The binder covers a patch of a Pseudomonas tail fiber assembly protein where an exposed strand, with hydrophobic side chains next to an acidic one, lies near a short helix and the loop that follows it. The binder itself is a helical miniprotein of 68 residues. All structures and binding changes described here are computed, and none is measured in the lab.

Target sequence: MKTFARVQDGLVSELILINEDQDITEMFHPSMIWVDASNVEGVCENWLATNDNGVWLFAENVDSAATPEEIYATNRSNQSALQAQASTSMTPLLLSLQLGDATEVETSLAKSWQAYSRALKEVDLNVQNPAWPSPPA

Starting binder: QSLRERMIARGEFYAAMPRLVDELGLSHEEAVAEARRIVREKYPGALDRSIEEVLASQMPYLAERRAQ

Predicted starting complex, target first:
Amino acid sequence: MKTFARVQDGLVSELILINEDQDITEMFHPSMIWVDASNVEGVCENWLATNDNGVWLFAENVDSAATPEEIYATNRSNQSALQAQASTSMTPLLLSLQLGDATEVETSLAKSWQAYSRALKEVDLNVQNPAWPSPPA
Amino acid sequence: QSLRERMIARGEFYAAMPRLVDELGLSHEEAVAEARRIVREKYPGALDRSIEEVLASQMPYLAERRAQ
Repeated sequence: MKTFARVQDGLVSELILINEDQDITEMFHPSMIWVDASNVEGVCENWLATNDNGVWLFAENVDSAATPEEIYATNRSNQSALQAQASTSMTPLLLSLQLGDATEVETSLAKSWQAYSRALKEVDLNVQNPAWPSPPA
Repeated sequence: QSLRERMIARGEFYAAMPRLVDELGLSHEEAVAEARRIVREKYPGALDRSIEEVLASQMPYLAERRAQ
């Protein structure tokens, strides 16, 4: 697999992984700048990306690095959004359980959503790029 | 979802778009919906951000290719 970075305004705006047999030029408008960053260890969004005589150089952007407060706030916001989405997905399942007509599949799915919601509470909000759990279905 | 899974999911979403539009003849909106469905089934929760900025740039390019 190859790592490609989308460069916008001198910064890494996005990172993707594609198969080696895939042609990046067939996937995107040619006005977009996609750079092979497969050999750039530790590259992250918001890194500096500059072209020096046809060679792309990447560097950590310490001047624009998120503060600990910004990291926590972003993660807390994402946690809250995911918990709200879990509650929305659980609502019809919980109604079926309360009415006594939940299927076995519905009961199992409700348990999986509850486990997901508990896992969300355990995510370390103080690290950049925390390990978010996967939702059921 | 790990950072690696999110990057894989995005890559698979973007790689599906030319096939869905050019080979299967889906409209752009249909192709976006189908690509999201395929990727969300394979990598649940990994497409947790909007991709609309990239899609807006892809749309003119894929439309030009279909006009061929």

At the start, binder helix 1 lays Arg4, Met7 and Ile8 against target Leu17, and Met7 makes a backbone-to-backbone hydrogen bond with that strand residue. Binder Arg10 and Tyr14 meet target Glu14 and Ile16, while helix 3 covers the target's helix and loop from Thr25 to Met32. Each round mutates the current lead, the best design so far.

Round 1 tests R10N+Y61F, and the prediction classes the mutant as strongly affinity-reducing. Binder Arg10 normally packs against target Glu14 and Ile16 and forms salt bridges with Glu14 and Glu45, whereas asparagine is short and neutral. Binder Tyr61 hydrogen-bonds to the backbone of target Thr25, and phenylalanine lacks the hydroxyl for that. The variant cannot be placed reliably on the target, so either loss may contribute, and the starting design stays.

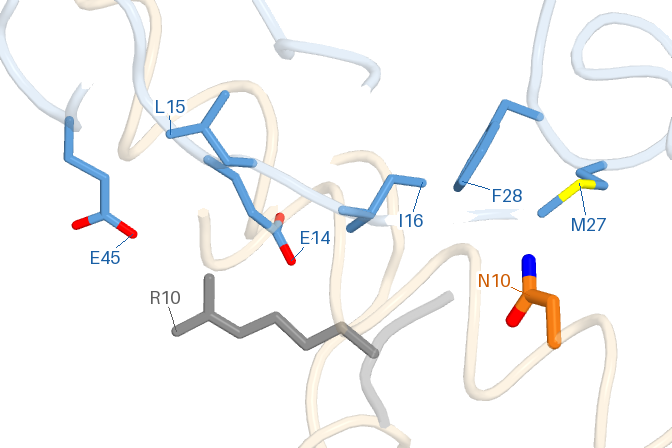
R10N overlaid on the earlier pose, with the old side chain gray, the new one orange, and target residues including Glu14, Ile16 and Glu45 blue. Throughout, dashed lines are the polar contacts of just the one model drawn; the text counts only contacts that most of the models share.

In round 2, Q58N+Y61W likely favors complex formation, as modelled. On binder helix 3, Gln58 hydrogen-bonds to the backbone of target Met27; the shorter Asn58 bonds to the backbones of both Met27 and His29 and rests against Phe28. Binder Trp61 gives up tyrosine's bond to target Thr25, but its larger ring adds Met27 to the packing against Phe28, His29 and Pro30. A closer fit to this loop plausibly outweighs losing binder Arg49's salt bridge to target Glu45 and binder Ser57's packing against target Met32, though the credit cannot be divided. Both mutations are carried forward.

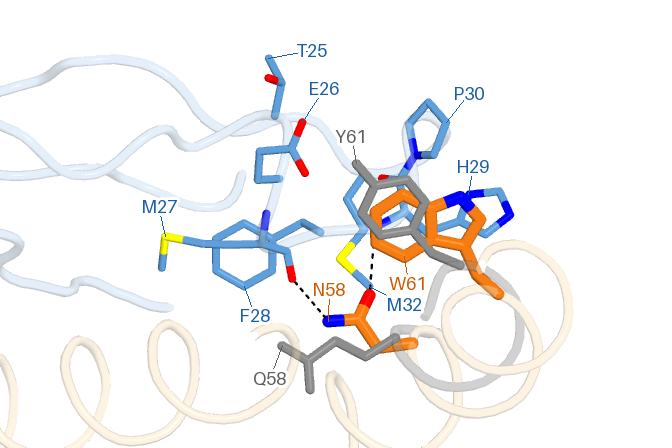
Q58N and Y61W beside target Thr25 through Pro30 and Met32.

Round 3 brings I51T+M59K, flagged for a possible large loss of predicted affinity. Neither Ile51 nor Met59, both on binder helix 3, has a steady contact with the target, and the variant has no dependable pose, so contacts do not explain the result. Replacing two hydrophobic residues with polar ones might unsettle the binder's own fold.

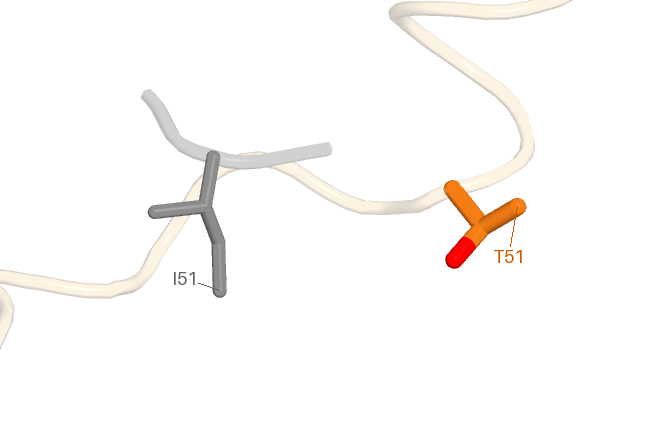
I51T overlaid on the earlier pose, with no target residue near enough to draw.

In round 4, the R10N+S57D variant's affinity is estimated to be far lower than that of the current lead. Binder Arg10 here pairs with target Glu45 and hydrogen-bonds to the Leu15 backbone, while binder Ser57 only grazes target His29 and Met32. No reliable complex emerges. Sharing R10N with round 1 casts suspicion on the missing arginine, although a new carboxylate beside methionine could also be costly.

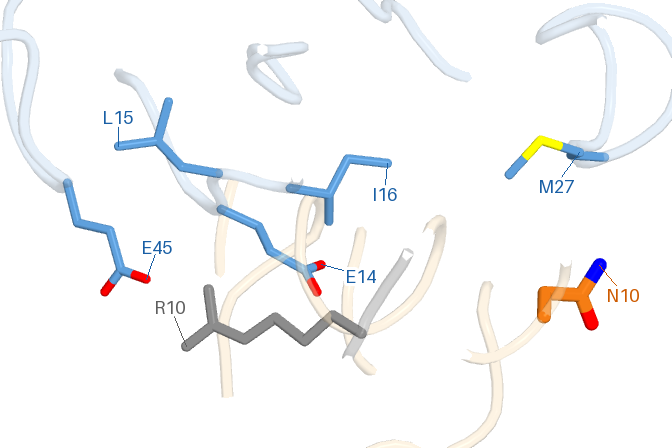
R10N superimposed on the earlier pose, near target Glu14, Leu15, Ile16 and Glu45.

The round 5 mutant is V54L+S57Q, and its computed classification is affinity-reducing. Binder Leu54 keeps valine's contacts with target Arg6, Phe28 and Met32, and binder Gln57 now packs against Met32. However, neighboring Glu53, which in the current lead forms a salt bridge with target Arg6 and a hydrogen bond with Gln8, loses both. The longer side chains may nudge helix 3 out of position.

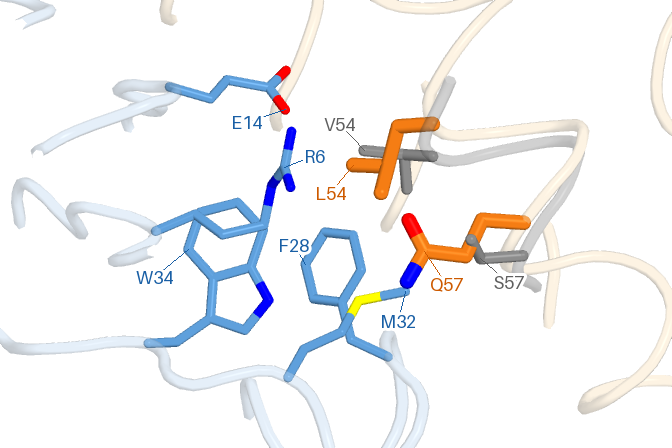
V54L and S57Q near target Arg6, Phe28 and Met32, with the old binder laid onto the new pose.

In round 6, R4K+E53D is predicted to leave complex formation about unchanged. Binder Lys4 lies against target Leu17 as arginine does, presumably through a similar hydrocarbon stem. Binder Asp53, one carbon shorter than glutamate, loses the bonds to target Arg6 and Gln8 and merely brushes Arg6. Those bonds may therefore be dispensable, unless the lysine compensates. Neither mutation is kept.

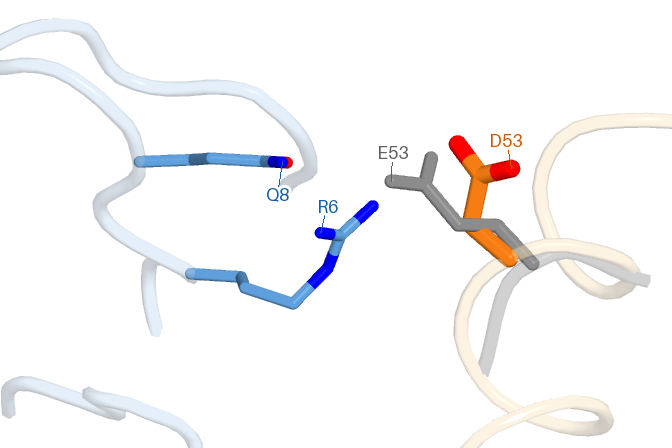
E53D next to target Arg6 and Gln8.

Round 7 tries N58Y+W61N, and the prediction flags a possible steep affinity loss. Binder Tyr58 makes only glancing contact with target Met27, with none of asparagine's backbone hydrogen bonds. Binder Asn61 has no stable contact where tryptophan covers target Met27 through Pro30, and binder Ala15, Glu53 and Val54 also lose contacts. The pair still offers an amide and an aromatic ring, which suggests that their placement is what counts.

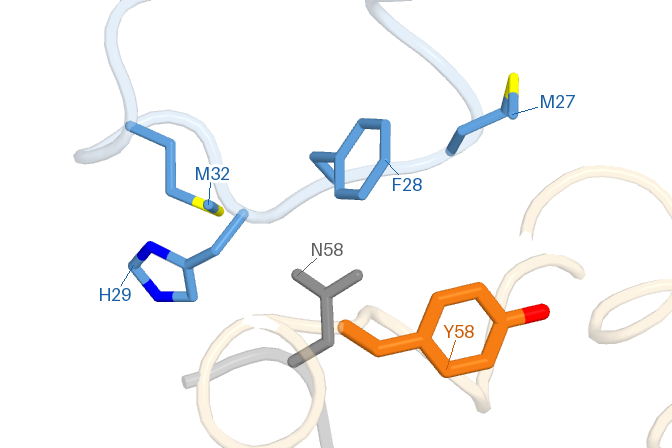
N58Y beside target Met27, Phe28, His29 and Met32.

For A15Y+V54I in round 8, estimated affinity is lower than that of the current lead. Binder Tyr15 keeps alanine's contact with target Met27 and adds Gln22. Binder Ile54, however, retains target Arg6 while losing Phe28 and Met32. The bonds of binder Glu53 disappear too, as does the salt bridge from binder Arg65 to target Glu26. Extra bulk at either mutated site may shift how helix 3 sits.

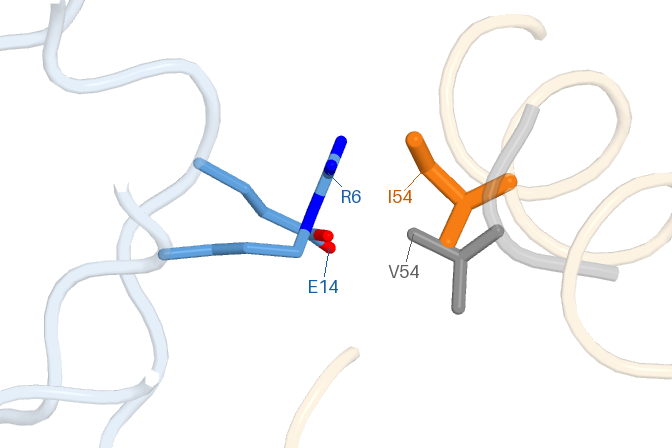
V54I near target Arg6 and Glu14, with the old binder superimposed on the new pose.

Round 9 produces R4T+R10E, classified by prediction as strongly affinity-reducing. Threonine offers less reach than binder Arg4 toward target Leu17. Glutamate at binder position 10 would put a negative charge beside target Glu14 and Glu45, where arginine supplies a positive one. Repulsion is a reasonable inference, though there is no trustworthy bound structure to inspect.

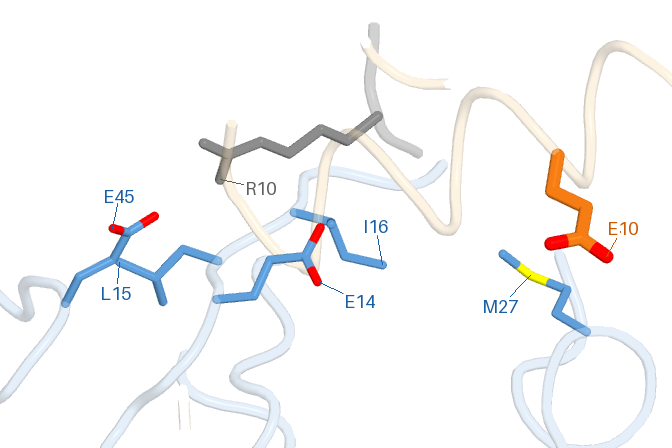
R10E overlaid on the earlier pose, near target Glu14, Ile16 and Glu45.

In round 10, A15V+N58D is expected to disfavor complex formation heavily. Valine adds a branched side chain, less suited to a helix, where binder Ala15 meets target Met27. Aspartate matches the shape of binder Asn58 but cannot donate hydrogen bonds from its side chain, and would bring a charge against the backbone of target Met27 and His29. Either could explain why the variant finds no convincing placement.

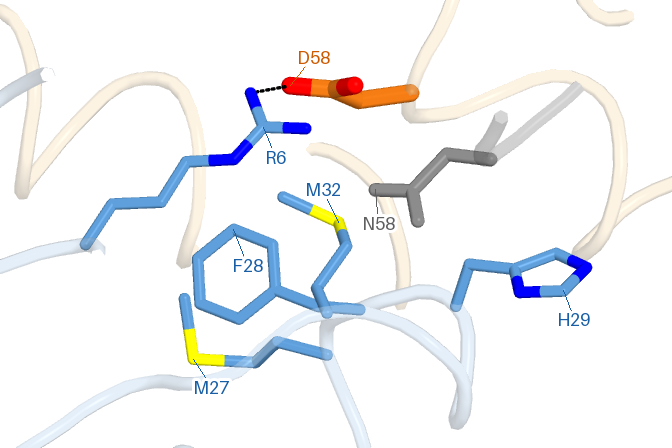
N58D with target Met27, Phe28, His29 and Met32.

Round 11 introduces Y14K+E53A, which draws a flag for a possible large drop in computed affinity. Binder Tyr14 hydrogen-bonds to target Glu14 and packs against Glu14, Ile16 and Phe28, and lysine has no ring to fill that space. Alanine removes the carboxylate that binder Glu53 presents to target Arg6 and Gln8. The new pose is uncertain, but since round 6 tolerates losing those bonds, the tyrosine is the likelier cause.

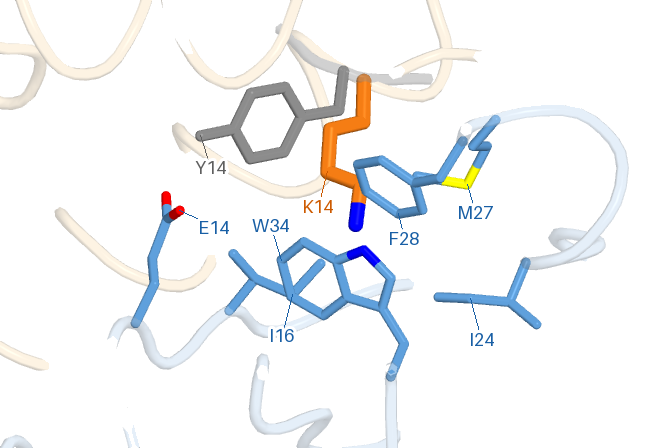
Y14K laid onto the earlier pose, among target Glu14, Ile16 and Phe28.

In round 12, the Y14W+E53I variant's affinity is estimated to fall below that of the current lead. Binder Trp14 keeps target Phe28 but loses tyrosine's contacts with Glu14 and Ile16, and binder Ile53 scarcely reaches target Arg6. Along binder helix 1, Ile8, Arg10 and Ala15 also lose some packing. The site seems to suit tyrosine's particular size and hydroxyl.

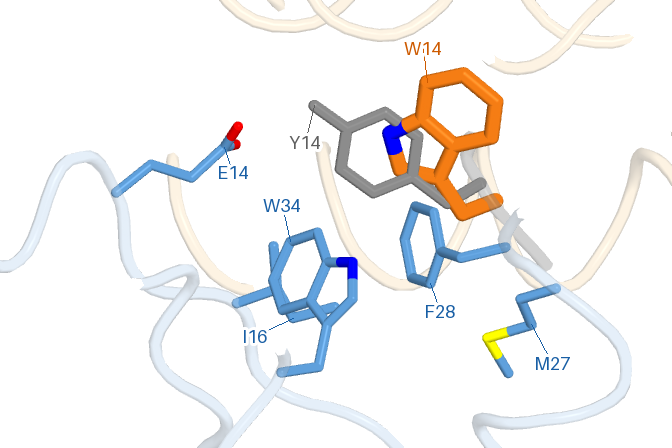
Y14W with target Glu14, Ile16, Phe28 and Trp34.

The mutant in round 13 is R10S+E53D, predicted to be strongly affinity-reducing. Serine is too small to reproduce binder Arg10's packing against target Ile16 and has no charge for Glu45, and the complex cannot be modelled with confidence. E53D shortens the partner of target Arg6, but it is tolerated alongside R4K, so the evidence points mainly to position 10.

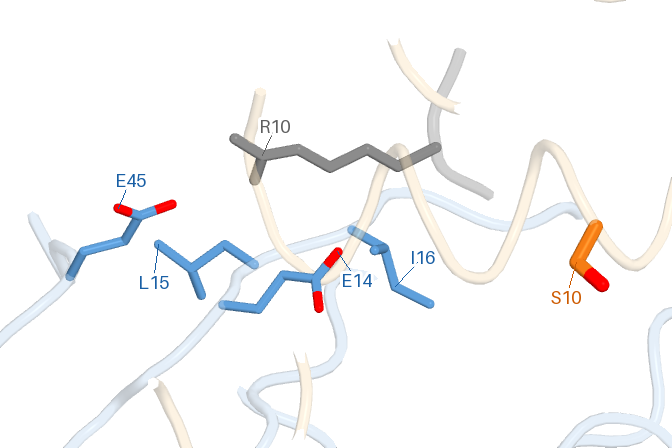
R10S overlaid on the earlier pose, beside target Glu14, Leu15, Ile16 and Glu45.

In round 14, V54I+R65K likely disfavors complex formation, by a wide predicted margin. Binder Ile54 keeps target Arg6 and Phe28 but loses Met32. Binder Lys65 preserves the salt bridge to target Glu26 without arginine's hydrogen bond to its backbone. Binder Glu53 loses its bonds, as in every variant that enlarges Val54; given round 6, this may be a symptom of a displaced helix more than the cause.

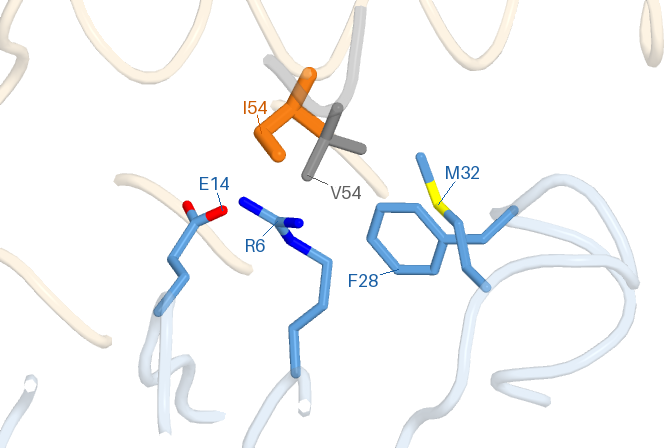
V54I near target Arg6, Phe28 and Met32, with the old binder laid onto the new pose.

Round 15 makes R10K+G11I, and the flag is a possible severe loss of modelled affinity. Lysine keeps binder Arg10's charge near target Glu45 but lacks its broad hydrogen-bonding guanidinium group. Binder Gly11 lightly touches target Ile16, Leu17, Ile18 and Met27, so isoleucine may have no room. With no credible pose, crowding cannot be distinguished from a specific need for arginine.

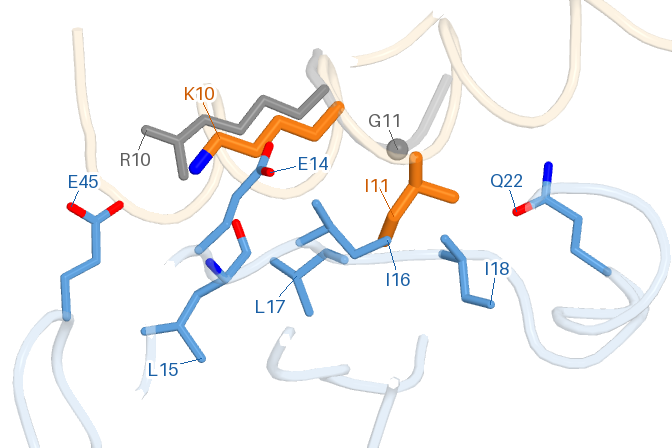
R10K and G11I overlaid on the earlier pose, near target Glu14 through Ile18 and Glu45.

In round 16, the I8L+S57I variant's affinity is estimated to be higher than that of the current lead. Binder Leu8 keeps isoleucine's contact with target Leu17 and loses Met1. Binder Ile57 packs against target His29 and Met32, which serine only skims. That added hydrophobic contact is the more evident explanation, although neither mutation is tested alone. Both are kept.

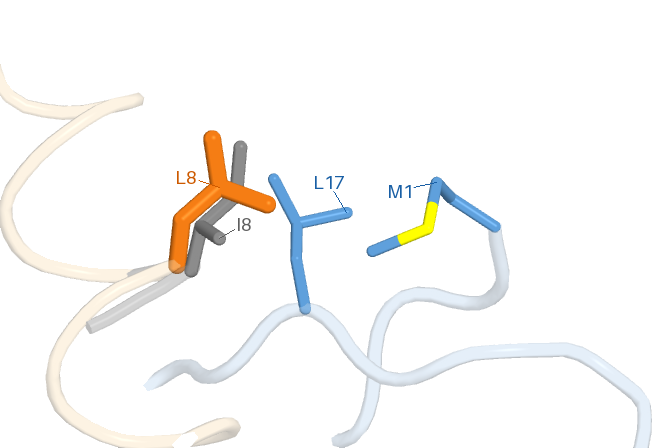
I8L beside target Met1 and Leu17.

The best design overall carries I8L+S57I+Q58N+Y61W. It is predicted to bind far better than the start, with a confidently modelled interface.

Final binder: QSLRERMLARGEFYAAMPRLVDELGLSHEEAVAEARRIVREKYPGALDRSIEEVLAINMPWLAERRAQ

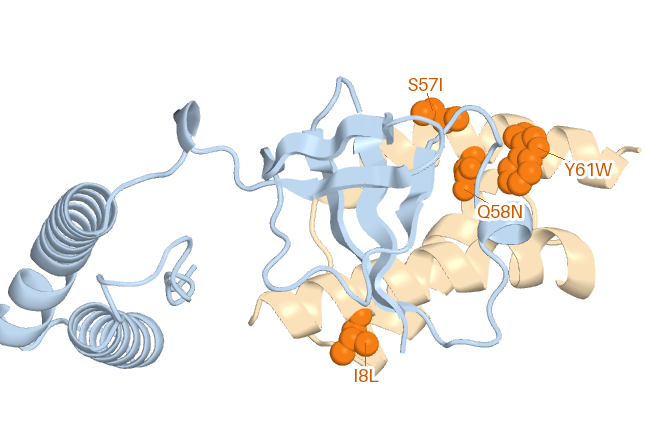
The final complex, with the target pale blue, the binder pale orange and side chains that differ from the start as orange spheres.

On binder helix 1, the predictions favor Arg10 facing target Glu14 and Glu45, and Tyr14 linking target Glu14 with Ile16 and Phe28. Target Leu17 takes aliphatic contact from binder positions 4, 7 and 8, plus a backbone hydrogen bond with Met7. On helix 3, they favor a compact Val54 and a hydrophobic Ile57 against target Met32, the Asn58 amide bonded to the target backbone, and the broad Trp61 ring over target Met27 through Pro30. Binder Arg65 and Glu53 pair with target Glu26 and Arg6 respectively, the second pairing apparently the less important.

Because the mutations come in pairs, the cautions are inferences. The predictions argue against removing or reversing the charge at binder position 10, replacing Tyr14, adding bulk at 11, 15 or 54, putting an acid or a large ring at 58, and making 51 and 59 polar, even though those two make no steady contact with the target.